# Refining a minibinder against a Clostridium PilZ domain protein

The starting design is a 90-residue minibinder that lays its first strand alongside a strand of its target, a PilZ domain-containing protein from Clostridium. All structures and binding outcomes here are computed, and none is measured.

Target sequence: MIENFLDKKATILKKEKRANKRYKYDYNFKIESVNLKEINLDVLGVNISTNGIAFISNISFEKGDMLSIAFKFNNVTIPAIIKVQHVNICDTGFFVGGEFIAMQNMYREVLKRGCETFSVK

Starting design: EDLEITIEIEPIEDEDEEDEDDIMYLIDILITRKGKGSVSAVIPVVKNESEDKLLERFNNLFHNRIPSEFTPSDEVIKDIVKEVYKILKQ

Here is the predicted structure of the unmutated complex.
Amino acid sequence: MIENFLDKKATILKKEKRANKRYKYDYNFKIESVNLKEINLDVLGVNISTNGIAFISNISFEKGDMLSIAFKFNNVTIPAIIKVQHVNICDTGFFVGGEFIAMQNMYREVLKRGCETFSVK
Amino acid sequence: EDLEITIEIEPIEDEDEEDEDDIMYLIDILITRKGKGSVSAVIPVVKNESEDKLLERFNNLFHNRIPSEFTPSDEVIKDIVKEVYKILKQ
């Protein structure tokens, strides 16, 4: 019997640098559809970047699922389509990360400008 | 029983970073059991979360959300929480 489960080399790393920084986004938003099927599910945001958004959901998704969403950012409601990239178990549900694959340029500018403000601060 | 547990702690940028106690982290957990595969999980936390609260959340995750064949002993869970808490407080 061994107690090498943790091994201590079960490594605890701080990830610092990414091409696109992740910013806190803890507002609820709505998933309007999954793969063109209407569901109208409320989810809890976790973080956002210029390229993607992560949230906690009571239901799971699969990598590659196409979600139509609407989320508030800087007093603007932004409609977008995200493609699910990651799904992880979470203590309160499922942690889901998605990449924005469709968003009008005017909203991409709102998002980009808002994320730049986070970086200055 | 050979479980390998990898924990990565990553910060989330906050629009108001003046209060370090409100800084958020993602705790990324990867559990590998040789010959059986892997399970991954994520717990978002704030820096000022108490050790007792962290233990409660980790126990809930391991005992209620993760299959038993990937769940370490309670002693291991306590050790993991101790290490995570120590890192959050540095």

The binder's Ile7 and Ile9 pair with the target backbone at Thr11 and Leu13, and the following loop runs past target Arg22, Tyr23 and Lys24. The binder's third strand pairs with target Ile89, its first helix meets the turn around target Asp91, and its second helix covers target Phe5, Leu6 and Ile12.

Each step is compared with the working design, the best one so far, and only improvements are carried forward.

## The binder's loop and helices

Step 1 makes E15P, and the binder is predicted to bind about as well as before. Proline rests against target Phe118 as the loop's glutamate does, so this contact appears not to need a charge. Binder Ile87 also picks up target Lys14, but the working design is unchanged.

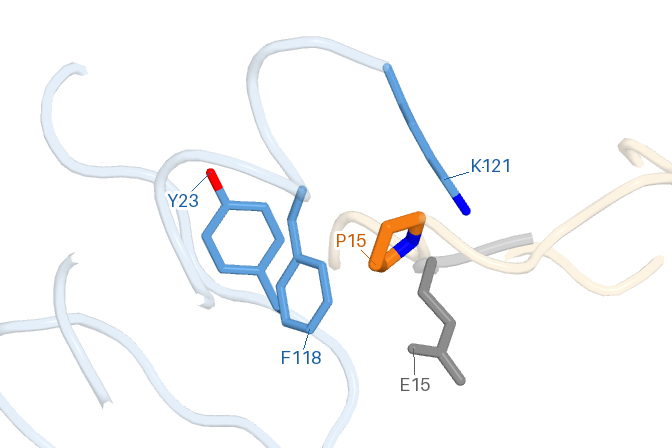
E15P beside target Tyr23, Phe118 and Lys121, with the old side chain gray, the new one orange and target residues blue. The close-ups each come from a single predicted structure, whose polar contacts are dashed; the text counts only contacts that most of the models share.

After N60L+I87A in step 2, the modelled interface is plausibly as stable as before. In the first helix, leucine cannot make Asn60's hydrogen bond to the backbone of target Asp91. In the second, alanine gives up packing on target Ile12, while its backbone hydrogen-bonds to target Lys14. These changes may be minor or may offset one another.

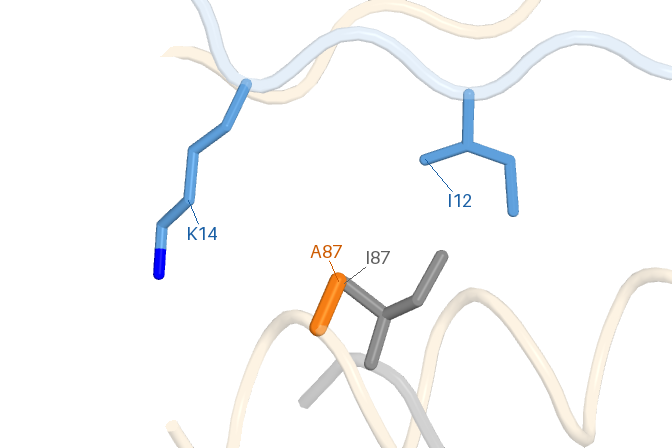
I87A with target Ile12 and Lys14.

Step 3, R65M, is computed to be neutral for binding. The binder's Arg65 hydrogen-bonds to the backbone of target Cys90 and Gly93, whereas methionine lies against target Ile89, Asp91 and Gly93. Packing by a long, flexible side chain may make up for the lost bonds.

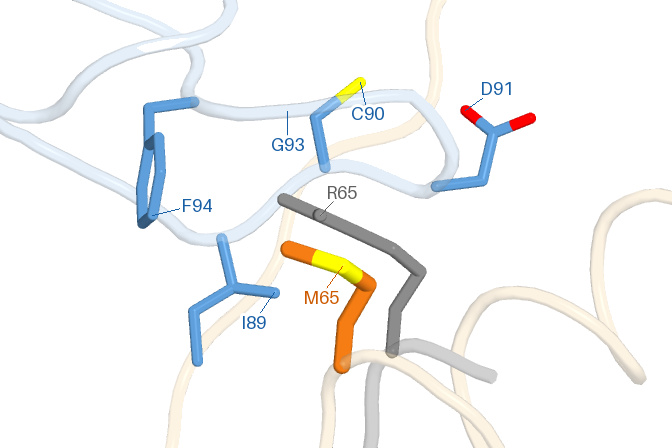
R65M with target Ile89, Cys90, Asp91, Gly93 and Phe94.

With E83D in step 4, predicted binding ends up about the same. Glu83, in the binder's second helix, only grazes target Lys8 and Ile12, and the shorter aspartate makes no lasting contact. There seems to be little to lose.

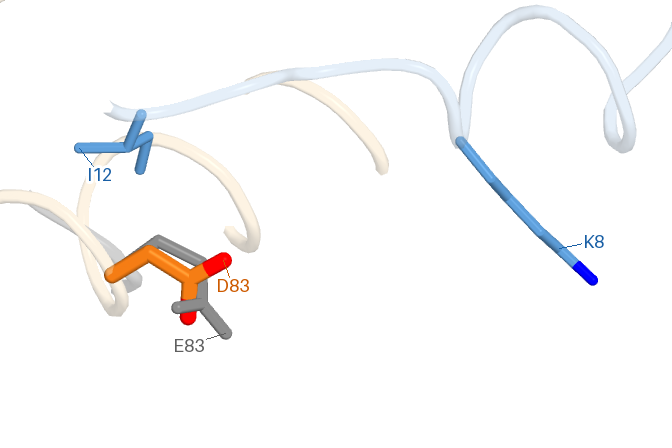
E83D with target Lys8 and Ile12.

The modelled interface after R65I, step 5, is plausibly less stable. The variant cannot be placed reliably on the target, so its contacts are unknown. Isoleucine lacks arginine's hydrogen-bonding groups and, being short and branched near the backbone, may also miss the surface that methionine reaches.

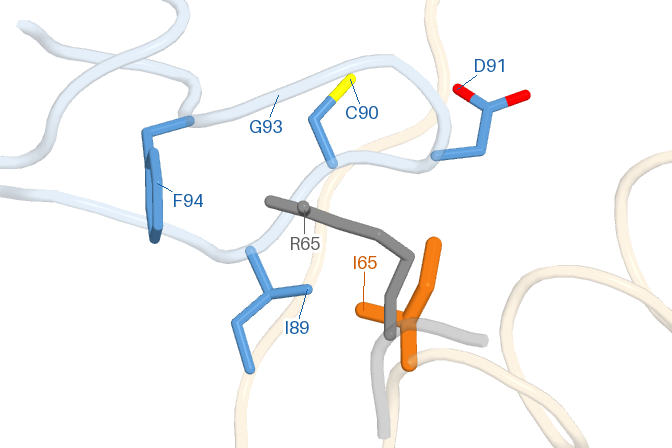
R65I with target Ile89, Cys90, Asp91, Gly93 and Phe94.

## The strands and the target's Asp91 turn

Step 6, I43A+R65K, is predicted to be strongly unfavorable, and no dependable bound arrangement emerges. Binder Ile43 hardly reaches target Asp91, but trimming it could loosen the binder's own fold. Lysine keeps the charge of Arg65 without the broad guanidinium group that can bridge backbone carbonyls. Either substitution, or both, could be responsible.

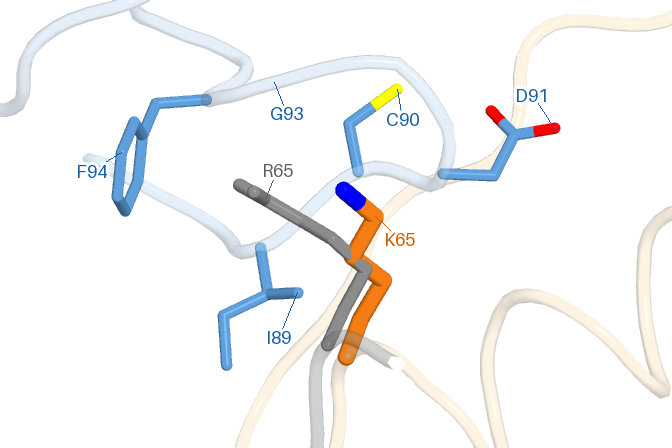
R65K with target Ile89, Cys90, Asp91, Gly93 and Phe94.

As for E8L+L61K in step 7, the binder is expected to bind far worse. Its placement is again uncertain. Leucine removes the salt bridge from binder Glu8 to target Lys15, and lysine puts a charge where binder Leu61 sits against target Cys90 and Asp91. The two effects cannot be separated.

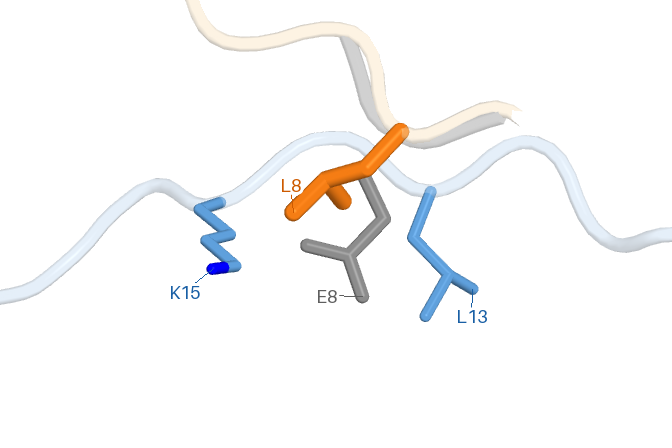
E8L with target Leu13 and Lys15, the variant laid onto the earlier design's pose.

Step 8, E8W, leaves a modelled interface of much the same stability. The salt bridge to target Lys15 goes, but tryptophan settles against target Leu13. The bridge therefore seems replaceable, at least when a large side chain supplies packing. The starting design remains the working design.

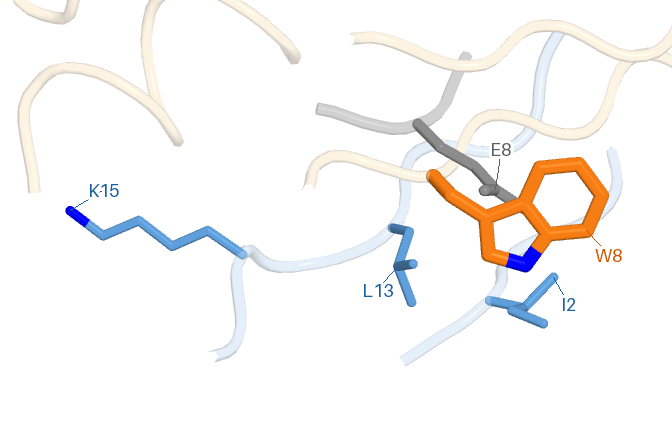
E8W with target Ile2, Leu13 and Lys15.

## Around target Asn88 and Lys24

Step 9, D14S+S40K, is favorable in the prediction, and both substitutions enter the working design. The binder's Asp14 loses its salt bridge to target Lys24, and the new serine only brushes target Phe118, but binder Asp22 takes over the bridge. On the third strand, Ser40's hydrogen bond to target Asn88 gives way to backbone pairing between Lys40 and target Ile89. Binder Ile87 also gains contact with target Lys14. A better-seated loop or longer strand pairing could explain the gain.

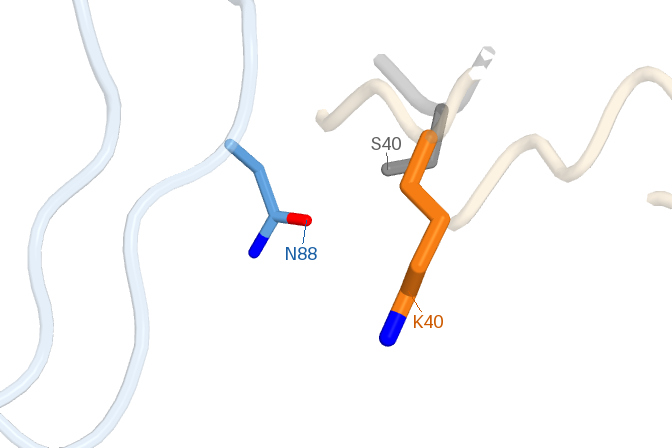
S40K with target Asn88.

With L3Y+K40S in step 10, the binder is predicted to bind about as well as the working design. Binder position 3 stays at the fringe of target Lys9, and the restored serine regains its bond to target Asn88. Binder Glu8 now meets target Leu13, while binder Glu83 meets target Phe5 but nears the like charge of target Glu3. Lys40 may be dispensable, though the paired substitution leaves that open. It stays in the working design.

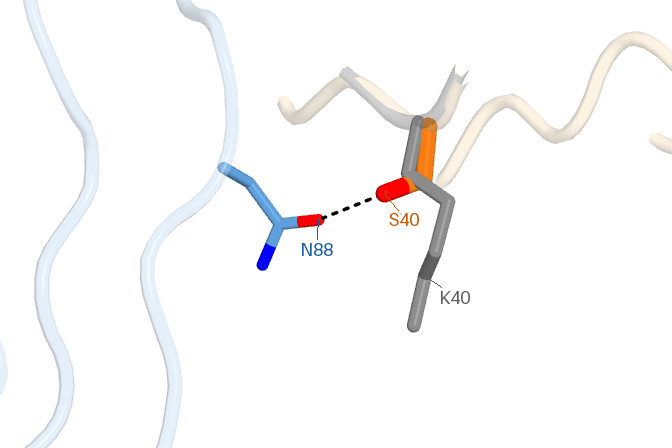
K40S with target Asn88.

After D22A in step 11, the modelled interface is plausibly far less stable. Alanine cannot form the salt bridge to target Lys24 and scarcely reaches it. Binder Met24 also loses that lysine, and binder Pro44 exchanges target Val46 for Cys90. This single substitution suggests that Asp22 both pairs a charge and holds the nearby packing in place.

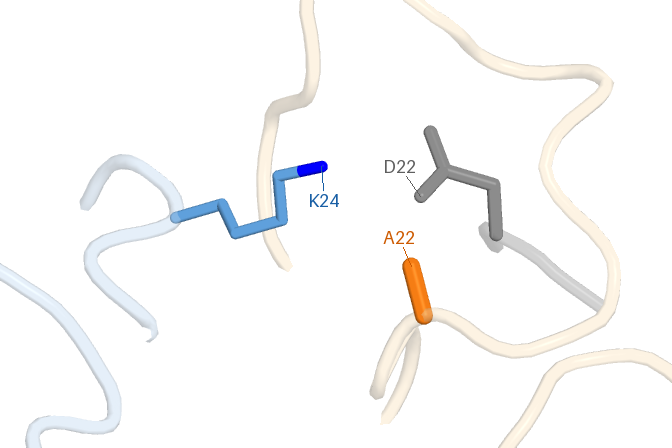
D22A with target Lys24, the old binder laid onto the new pose.

Step 12, E15I+D21W, is computed to be unfavorable. Isoleucine keeps the contact with target Phe118, while tryptophan finds no consistent partner where binder Asp21 lightly touches target Lys24. New packing appears elsewhere, on target Leu13, Val46 and Lys121, so the contacts do not explain the decline. Removing two acids from a loop facing a basic surface may contribute.

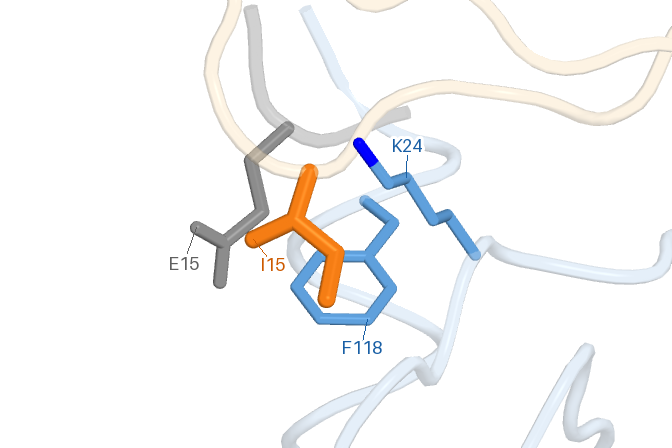
E15I with target Lys24 and Phe118.

Step 13 makes E15P on the current working design, and predicted binding ends up worse. Proline now lies against target Lys24 instead of Phe118. The same substitution is neutral in step 1, so its rigid ring may suit the loop less once D14S+S40K is present. A substitution's effect can depend on the rest of the sequence.

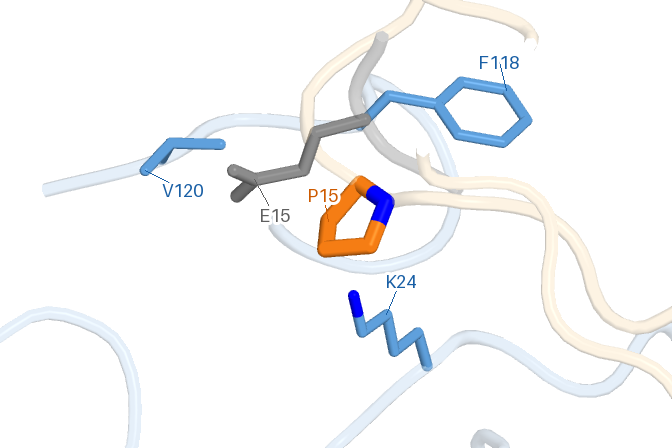
E15P with target Lys24, Phe118 and Val120.

## Side chains on and beside the binder's sheet

Following V42T in step 14, the modelled interface is plausibly more stable, and the substitution is kept. Threonine has nearly valine's shape and likewise suits a strand. It preserves the backbone pairing with target Ile89 and the contact with target Phe95, and it hydrogen-bonds to target Asn88, which valine merely rests against. Giving that amide a polar partner probably accounts for the gain.

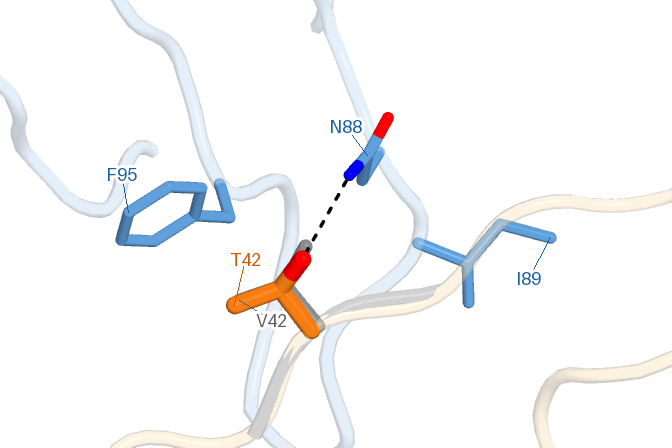
V42T with target Asn88, Ile89 and Phe95.

Step 15, I12V, is predicted to be favorable and is carried forward. One carbon smaller, valine still sits against target Tyr23 and Lys24 but no longer against target Asn47. Binder Pro11 gains contact with target Glu16, and binder Asp79 with target Phe5. The smaller side chain may let the binder settle more closely.

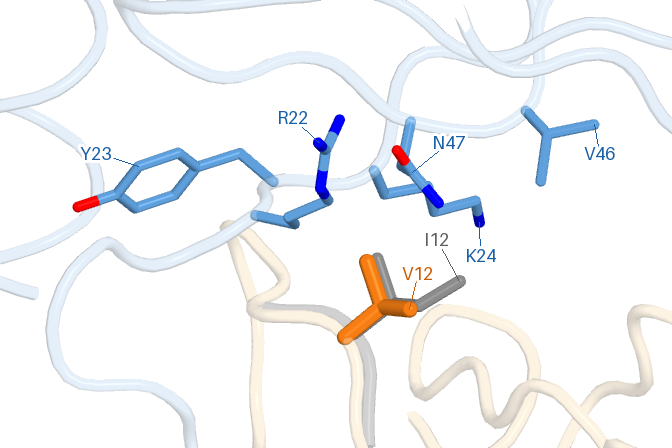
I12V with target Arg22, Tyr23, Lys24, Val46 and Asn47.

As for M24L in step 16, the binder is expected to bind worse. Both side chains reach from its second strand to target Lys24 and Val46. Binder Glu13 loses target Lys21, while binder Pro44 and Val76 gain target Phe95 and Lys8, respectively. The contacts give no clear cause, though branched leucine may fit less easily than flexible methionine.

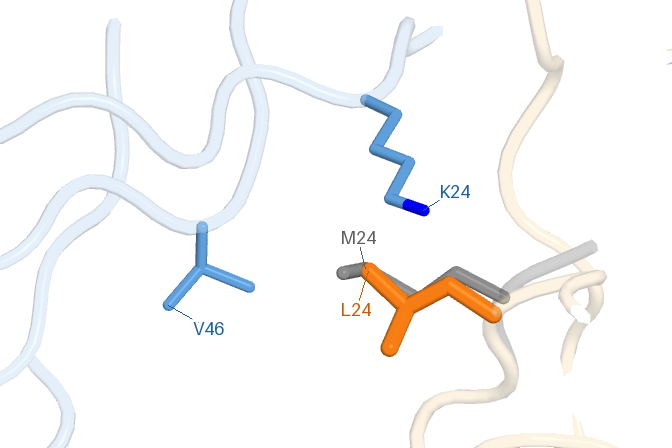
M24L with target Lys24 and Val46.

## The whole interface

The best design carries I12V+D14S+S40K+V42T. It is predicted to bind far better than the starting design, with a confidently modelled interface.

Final design: EDLEITIEIEPVESEDEEDEDDIMYLIDILITRKGKGSVKATIPVVKNESEDKLLERFNNLFHNRIPSEFTPSDEVIKDIVKEVYKILKQ

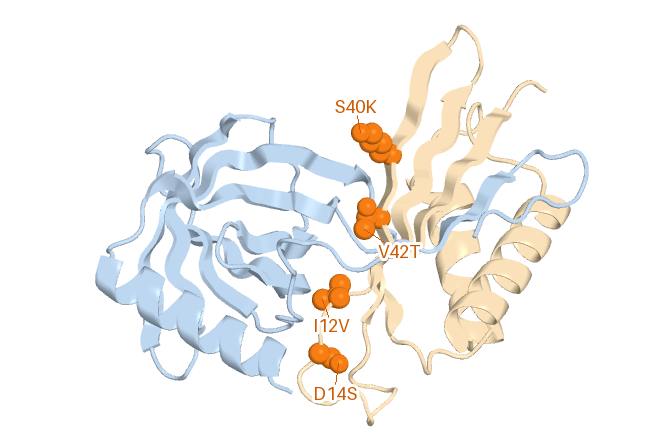
The final complex, with the target pale blue, the binder pale orange and side chains that differ from the start as orange spheres.

The predictions favor a binder built on backbone pairing: Ile5, Ile7 and Ile9 along the target stretch from Lys9 to Lys15, Glu13 against target Arg22 and Lys24, and positions 40 and 42 against target Ile89. On that frame, they prefer threonine at binder position 42 for target Asn88. Around target Lys24, they prefer valine at binder position 12, an acid at 22 and methionine at 24. At the target's Asp91 turn, binder position 65 does about equally well with hydrogen-bonding arginine or close-packing methionine.

The predictions argue against removing the binder's Asp22, or placing isoleucine at 65, leucine at 24 or proline at 15 in the final loop. I43A+R65K, E8L+L61K and E15I+D21W are also disfavored, although the evidence applies only to each pair as a whole.